# Minibinder mutations against a Halomonas glutathione S-transferase family protein

The binder covered a mostly helical surface of the target, a glutathione S-transferase family protein from Halomonas. Nonpolar side chains lay across the middle of this surface, with charged ones around its edges. All structures and effects on binding described here were computational predictions, and none was measured.

Target sequence: MPLSSGAIWRRHLLPSSPAARAQVDQWLSFIVTEMEQPLWNQAKHKFALPTDKRVPAILPVCAWEFQRALSALERRYNGQENLVGNTFTLADLFLTHTLSWAVSMKHRLPEPLLAYRERHIQRAAMARAIEKEQAAAES

Starting 63-residue binder: SPEQQWKVVPKGPISAIDLYLPRRTLQLVSAAFDPNDPDFEDEMTELLRDLGLTGVEVVPDDQ

Structure prediction before any mutation:
């Protein structure tokens, strides 16, 4: 049977099984709190805050907190292609972006996480980057 | 043609932490999927509802 066109990505991003869905929720919570918050604090105090609001002395703390989060991630990541089940989910979208953000902030990643990121970046970023470059060139 | 921009706004009083996940979700889904899809607004809204993130709405960011 033909699949409906358009916005079927929602059905692919969240699994229907309650157990798999709980795993996605757990990953999102971990990524957003444990990984993204030290990255955001690093970005705030290096770039995003007004100069007179920055506290450079917290930057080593941000690095330490992110290293702690990476250690926790390494204990949970078992080399699997997708974090939950056999399909790309919202958890993979979040982790891939957060790992890319970490690289841009000069954090070192363990090789298994670099490989994970590379596999998923090829899928999403290529299609969207081409579309965004075309849109920018037309404006 | 210009890419449609979207934003997440609160329906009422909500903490900055509670706005973080829906805004991140919108940002990342918009980067991975076509925000010009005519179903994007409805599907994004339903995704946020499926995630339990019901104190927000998705609106165009071209105003």
């Amino acid at each position: 049977m033909p699949l409906s066109s358009g916005a079927i990505w929602r059905r692919h991003l969240l699994p229907s099984s309650p157990a798999a869905r709980a795993q996605v929720d757990q990953w999102l919570s971990f990524i957003v709190t444990e990984m993204e918050q030290p990255l955001w604090n690093q970005a705030k105090h290096k770039f995003a805050l007004p100069t007179d609001k920055r506290v450079p002395a917290i930057l080593p703390v941000c690095a330490w907190e992110f290293q702690r989060a990476l250690s926790a991630l390494e204990r949970r990541y078992n080399g699997q292609e997708n974090l939950v089940g056999n399909t790309f989910t919202l958890a993979d979208l979040f982790l891939t972006h957060t790992l890319s953000w970490a690289v841009s902030m000069k954090h070192r990643l363990p090789e298994p996480l670099l490989a994970y990121r590379e596999r998923h970046i090829q899928r999403a970023a290529m299609a969207r980057a081409i579309e965004k470059e075309q849109a920018a060139a037309e404006s | 043609s210009p890419e449609q921009q979207w934003k997440v706004v609160p329906k009422g009083p909500i903490s900055a932490i509670d706005l973080y996940l829906p805004r991140r979700t919108l940002q990342l889904v918009s980067a991975a999927f076509d925000p010009n899809d005519p179903d994007f607004e409805d599907e994004m809204t339903e995704l946020l509802r499926d995630l339990g993130l019901t104190g927000v709405e998705v609106v165009p960011d071209d105003q």

The binder's first helix lay against target Val32, Glu36, Leu90, Leu93, Phe94 and His97, while its second covered target Trp9, Arg10 and Leu14. Each design was made from the running best, initially the starting binder, and compared with it.

## 1. Leucine 28 to phenylalanine

For this binder, mutating leucine 28 to phenylalanine was predicted to hinder binding severely. Binder Leu28, in the first helix, had rested against target Leu93, Phe94 and His97, but the variant could not be placed with confidence. Although equally nonpolar, the larger, rigid ring may not have fitted that space.

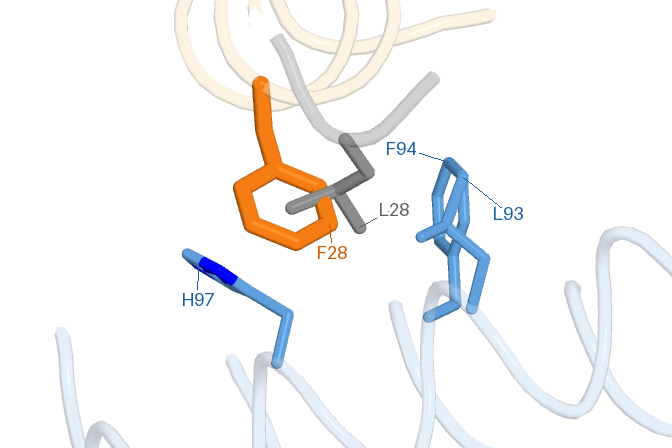
Binder leucine 28 to phenylalanine beside target Leu93, Phe94 and His97, with the old side chain gray, the new one orange and target residues blue. Each close-up shows one of several predicted models, with close polar atoms joined by dashes; the description keeps to bonds found in a majority of the models.

## 2. Glutamate 46 to leucine and glycine 55 to aspartate

Modeled here were glutamate 46 to leucine and glycine 55 to aspartate, which together appeared to enhance binding. Binder position 46, in the second helix, lay against target Arg10 both before and after, and leucine may have suited the hydrocarbon stretch of that side chain. Binder loop position 55 made no lasting target contact as either residue. Neither mutation could be credited alone, and both were carried forward in the new running best.

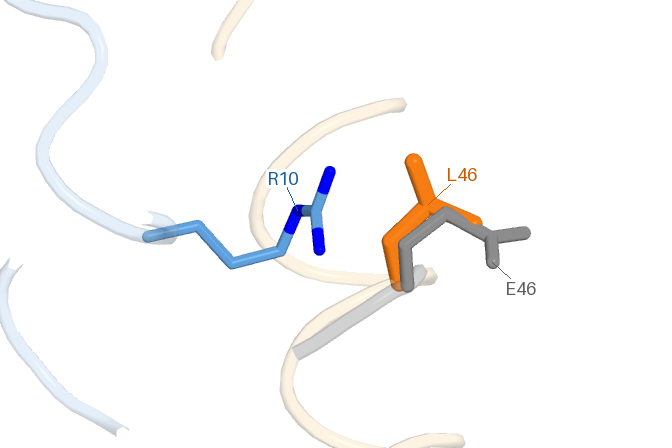
Binder glutamate 46 to leucine beside target Arg10.

## 3. Phenylalanine 33 to leucine and leucine 51 to arginine

The predicted consequence of phenylalanine 33 to leucine with leucine 51 to arginine was a large loss in complex formation. Binder loop residue Phe33 had covered target Trp9 and Leu13, with a backbone hydrogen bond to target Arg128, and second-helix Leu51 had met target Leu14 and Leu90. The variant bound in a different pose, with binder Leu33 disengaged and binder Arg51 salt-bridged to target Glu36. That ion pair apparently did not compensate for the lost nonpolar packing.

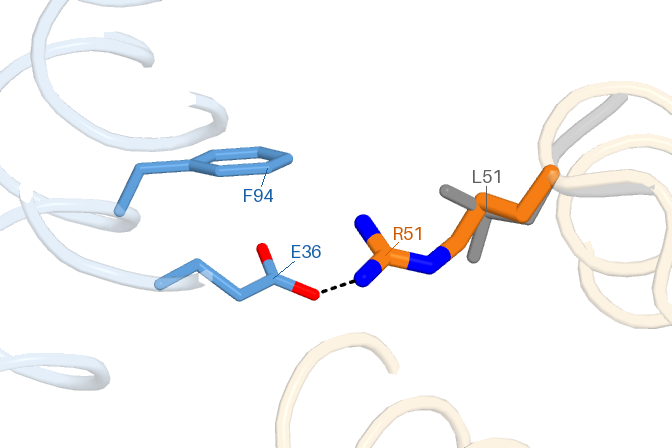
Binder leucine 51 to arginine with target Glu36 and Phe94, the old binder superposed on the new pose.

## 4. Leucine 28 to methionine and leucine 51 to proline

Leucine 28 to methionine with leucine 51 to proline was expected to weaken the complex greatly. No reliable placement emerged for this variant, in which both binder leucines had been removed from their nonpolar sites. Methionine is more flexible than leucine, and proline lacks the amide hydrogen used in helical hydrogen bonding, so either could have contributed.

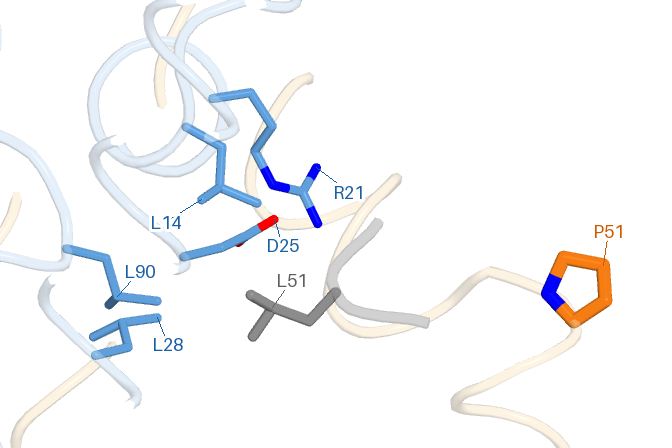
Binder leucine 51 to proline near target Leu14, Arg21, Asp25, Leu28 and Leu90, the variant overlaid on the earlier pose.

## 5. Alanine 32 to glycine and methionine 44 to glutamate

Alanine 32 to glycine with methionine 44 to glutamate strongly hindered predicted binding, leaving the binder's position uncertain. Binder Ala32, in the first helix, had only grazed target Leu93 and Arg128, and second-helix Met44 had brushed target Trp9. Such light contacts did not explain the loss. Glycine may have loosened the helix, or glutamate may have brought charge into nonpolar surroundings.

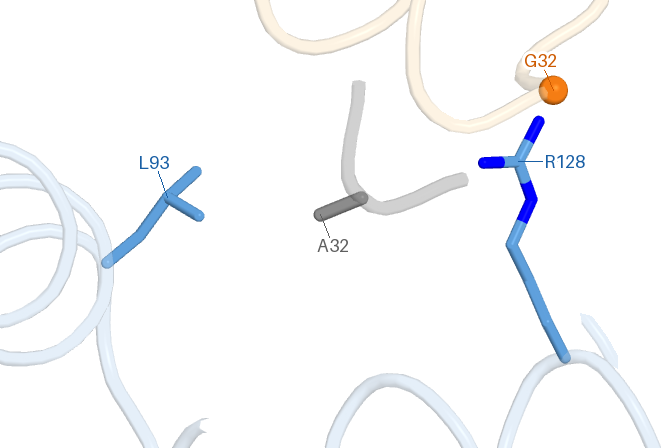
Binder alanine 32 to glycine near target Leu93 and Arg128, the variant overlaid on the earlier pose.

## 6. Leucine 28 to glutamine

When leucine 28 to glutamine was modeled, it appeared to impair binding severely. No dependable pose remained. Glutamine is close to leucine in size, but its amide needs hydrogen-bond partners and probably made a poor substitute against target Leu93, Phe94 and His97.

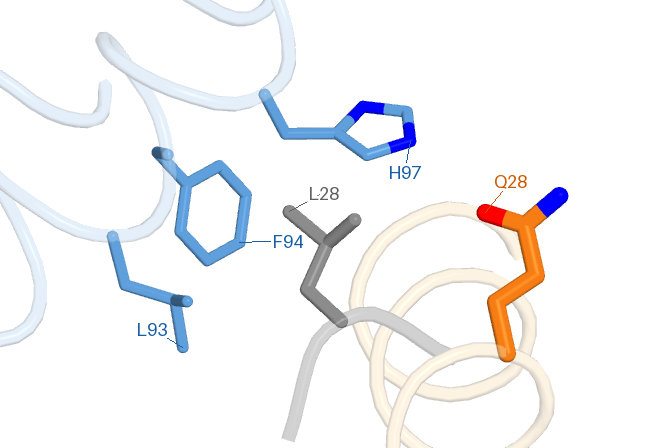
Binder leucine 28 to glutamine beside target Leu93, Phe94 and His97, the variant overlaid on the earlier pose.

## 7. Tyrosine 20 to asparagine and alanine 31 to glutamate

For tyrosine 20 to asparagine with alanine 31 to glutamate, the computed result was a large loss of binding, with no trustworthy pose. In the first helix, binder Tyr20 had lain on target Val32 and hydrogen-bonded to target Glu36, while the backbone of binder Ala31 had bonded to target Arg128. Asparagine was probably too short to replace the tyrosine, though the added glutamate may also have contributed.

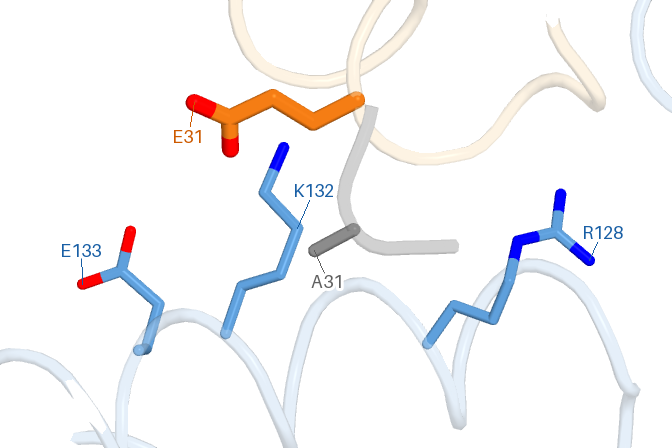
Binder alanine 31 to glutamate near target Arg128, Lys132 and Glu133.

## 8. Leucine 28 to asparagine

Leucine 28 to asparagine was expected to weaken the complex. Binder Asn28 still met target Leu93 and His97 and formed a hydrogen bond to the histidine, but it no longer packed against target Phe94. Binder Arg24 also lost its own hydrogen bond to target His97. The new polar contact seemed a poor exchange for leucine's fuller nonpolar fit.

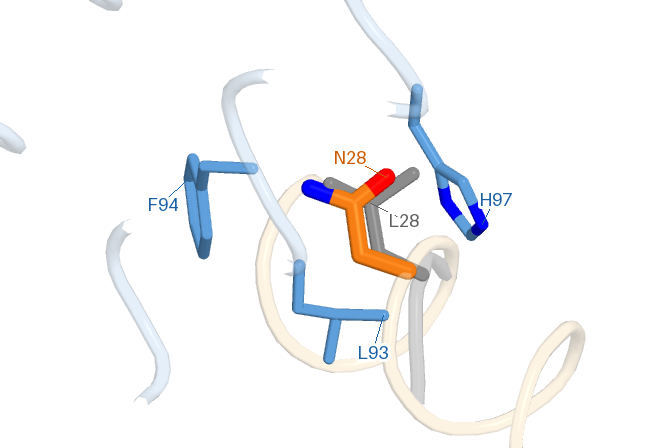
Binder leucine 28 to asparagine beside target Leu93, Phe94 and His97.

## 9. Alanine 32 to valine and leucine 51 to alanine

For this binder, alanine 32 to valine with leucine 51 to alanine was predicted to hinder binding. Binder Val32 packed against target Leu93 and Ala124, but binder Ala51 lost target Leu90 and only skimmed target Leu14 and Arg21. Elsewhere, binder Leu47 reached target Leu13, and the backbone of binder Asp34 bonded to target Glu131. Shortening the leucine plausibly outweighed these gains, although the mutations were not separated.

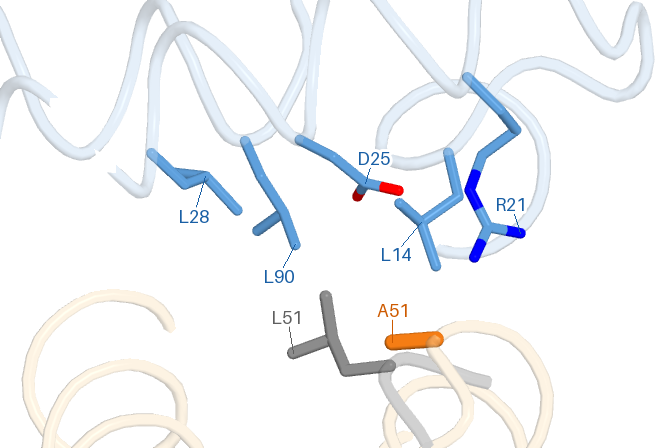
Binder leucine 51 to alanine near target Leu14, Arg21, Asp25, Leu28 and Leu90.

## 10. Alanine 32 to glutamate

The mutation modeled in this case was alanine 32 to glutamate, and it appeared to enhance binding. Where alanine had made only glancing contact, binder Glu32 lay along target Leu93 and His97, hydrogen-bonded to the histidine and formed a salt bridge with target Arg123. Binder Arg24 gave up its hydrogen bond to target His97. Glutamate's length presumably let it pack while delivering its charge to a complementary partner. This design became the running best.

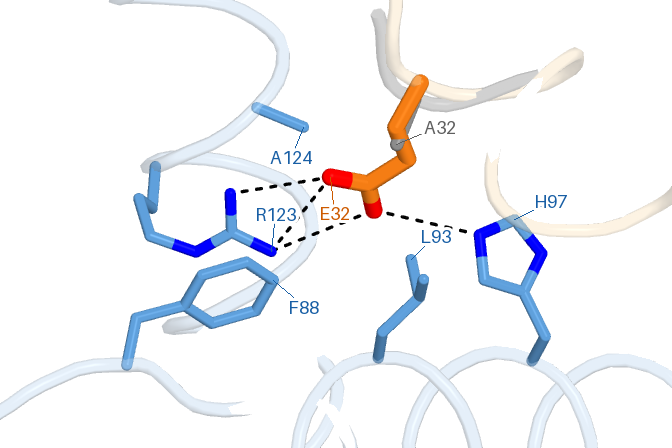
Binder alanine 32 to glutamate among target Phe88, Leu93, His97, Arg123 and Ala124.

## 11. Aspartate 39 to glutamate and methionine 44 to isoleucine

Aspartate 39 to glutamate with methionine 44 to isoleucine made essentially no difference to predicted complex formation. In the second helix, binder position 39 traded a hydrogen bond to target Ser4 for a light touch on target Ala7, and position 44 still only brushed target Trp9. Binder Glu43 gained packing on target Ile8 and hydrogen bonds to the backbone of target Trp9 and Arg10. These shifts may have offset one another, and neither mutation was kept.

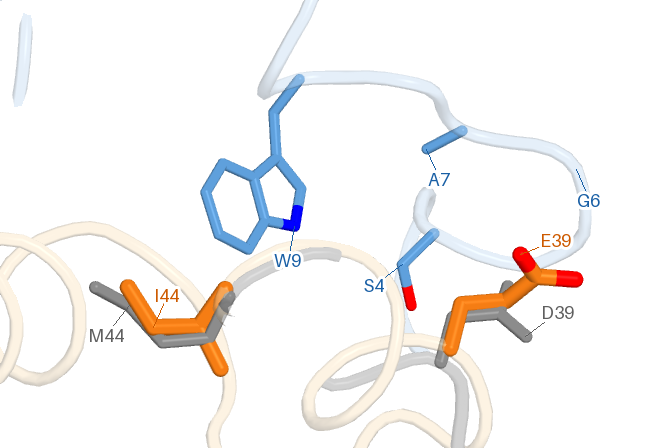
Binder aspartate 39 to glutamate and methionine 44 to isoleucine near target Ser4, Gly6, Ala7 and Trp9.

## 12. Glutamine 27 to glutamate and alanine 31 to isoleucine

Glutamine 27 to glutamate with alanine 31 to isoleucine was expected to weaken the complex greatly. The variant had no well-defined placement. In the first helix, binder Gln27 had made no persistent target contact and binder Ala31 had just grazed target His97, so the contacts offered no explanation.

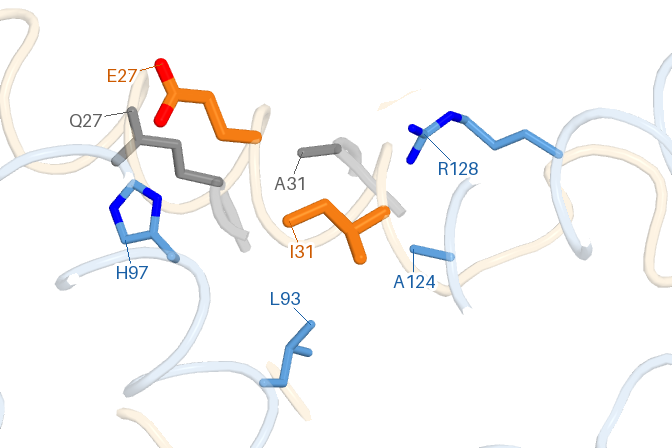
Binder alanine 31 to isoleucine and glutamine 27 to glutamate near target Leu93, His97, Ala124 and Arg128.

## 13. Proline 22 to alanine and alanine 31 to isoleucine

Proline 22 to alanine with alanine 31 to isoleucine helped predicted binding. Binder Ile31 packed against target His97, and its backbone bonded to target Arg128. Binder Ile17 and Met44 also gained packing on target Thr33 and Trp9, respectively. Binder position 22 stayed clear of the target, though removing proline may have steadied the first helix. Because design 12 also contained Ile31, either its Glu27 was harmful or the isoleucine needed Ala22 alongside it. Both of the present mutations entered the running best.

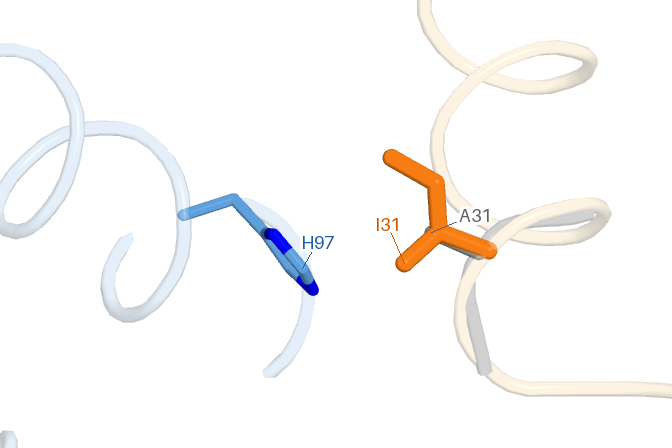
Binder alanine 31 to isoleucine beside target His97.

## 14. Leucine 28 to alanine and threonine 54 to serine

In the model, leucine 28 to alanine with threonine 54 to serine appeared to impair binding severely. Binder Ala28 still met target Leu93 and Phe94 but not His97, and binder Glu32 lost its hydrogen bond to that histidine. Binder Arg24 bonded to target His97 and the Phe94 backbone but left Trp101. Binder Tyr20 gained target Trp40, while binder Ile17 left target Thr33. Since binder loop position 54 remained away from the target, an underfilled site at position 28 was the likelier cause.

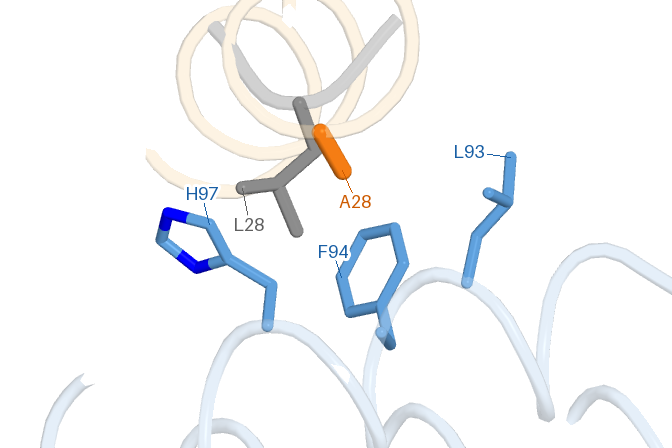
Binder leucine 28 to alanine beside target Leu93, Phe94 and His97.

## 15. Tyrosine 20 to phenylalanine and isoleucine 31 to valine

The predicted consequence of tyrosine 20 to phenylalanine with isoleucine 31 to valine was a large loss of binding. Binder Phe20 lay against target Val32 and Glu36 but lacked the hydroxyl that had bonded to the glutamate. Binder Val31 lost both the packing on target His97 and the backbone bond to target Arg128. Binder Glu32 gained target Phe88, but binder Ile17 left target Thr33, and binder Arg24 no longer packed on target Glu36 or Trp101. Either small truncation could have unsettled the helix's fit.

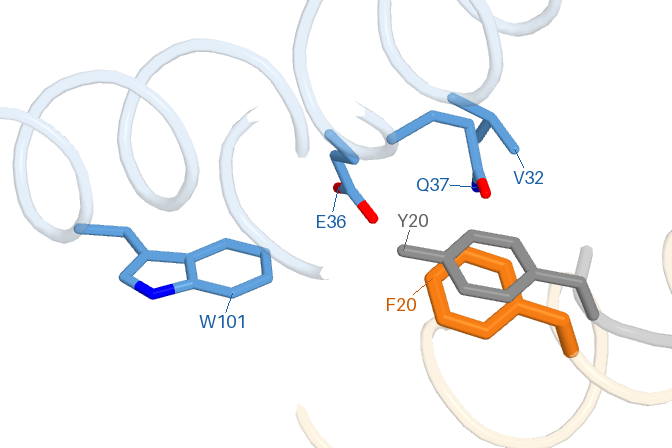
Binder tyrosine 20 to phenylalanine near target Val32, Glu36, Gln37 and Trp101.

## 16. Aspartate 37 to alanine and aspartate 50 to glutamate

Aspartate 37 to alanine with aspartate 50 to glutamate was expected to leave the complex about unchanged. Binder loop position 37 lost only a marginal contact with target Gly6. In the second helix, binder Glu50 preserved the salt bridge to target Arg10 and the backbone bond to target Arg21, suggesting that either acid could serve. The backbone bond from binder Ile31 to target Arg128 disappeared. The running best was retained.

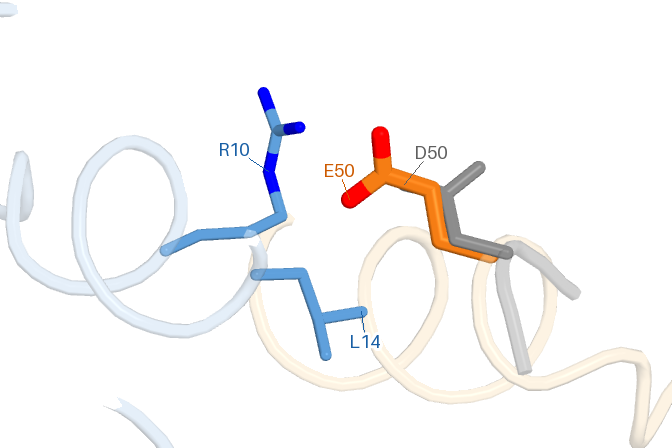
Binder aspartate 50 to glutamate near target Arg10 and Leu14.

## 17. Leucine 28 to proline

For this binder, leucine 28 to proline was predicted to hinder binding severely. The pose changed, and binder Pro28 lay against target Trp40 instead of Leu93, Phe94 and His97. Proline probably distorted the helix as well as removing a well-fitted side chain.

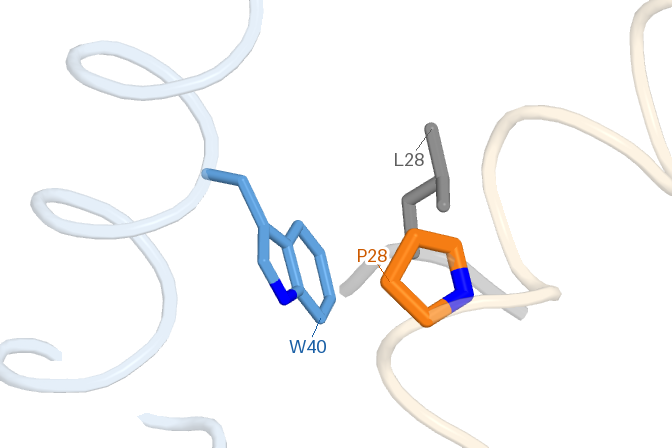
Binder leucine 28 to proline with target Trp40, the old binder superposed on the new pose.

## Final design and preferences of the target

Design 13 was the best overall, with a confidently modeled interface and predicted binding far better than that of the starting binder. It carried proline 22 to alanine, alanine 31 to isoleucine, alanine 32 to glutamate, glutamate 46 to leucine and glycine 55 to aspartate.

Final sequence: SPEQQWKVVPKGPISAIDLYLARRTLQLVSIEFDPNDPDFEDEMTLLLRDLGLTDVEVVPDDQ

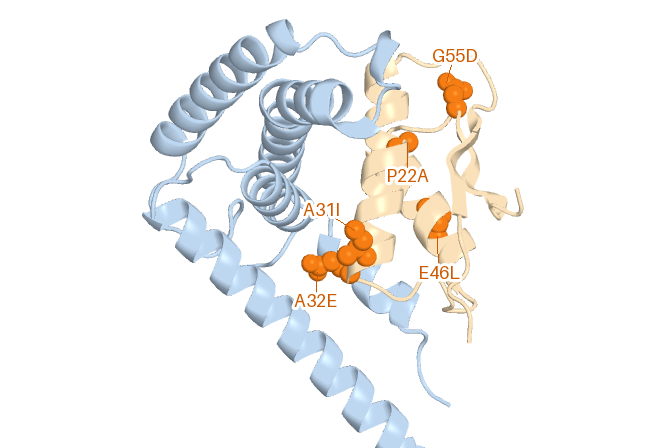
The final complex, with the target pale blue, the binder pale orange and side chains that differ from the start as orange spheres.

The predictions favored a nonpolar center built around binder Leu28, against target Leu93, Phe94 and His97. Every replacement fared worse, with phenylalanine, glutamine, asparagine and proline each tested alone. Binder Leu51 on target Leu14 and Leu90, and binder Phe33 on target Trp9 and Leu13, also seemed worth keeping, although they were changed only in pairs of mutations. Binder Leu21, Thr25, Val29, Phe40 and Leu47 added packing but were never varied.

At the edges, the predictions favored side chains that both packed and met a polar partner. The clearest case was binder Glu32, reaching target His97 and Arg123. Binder Tyr20 and Arg24 engaged target Glu36, while binder Glu43 and either acid at position 50 paired with target Arg10. Binder Ile31 and Leu46 were favored together with their companion mutations, Ala22 and Asp55. The predictions argued against bulkier, smaller or polar residues at binder position 28 and proline in the contacting helices, and, less certainly, against shortening or charging position 51, removing the Tyr20 hydroxyl or placing glutamate at position 27.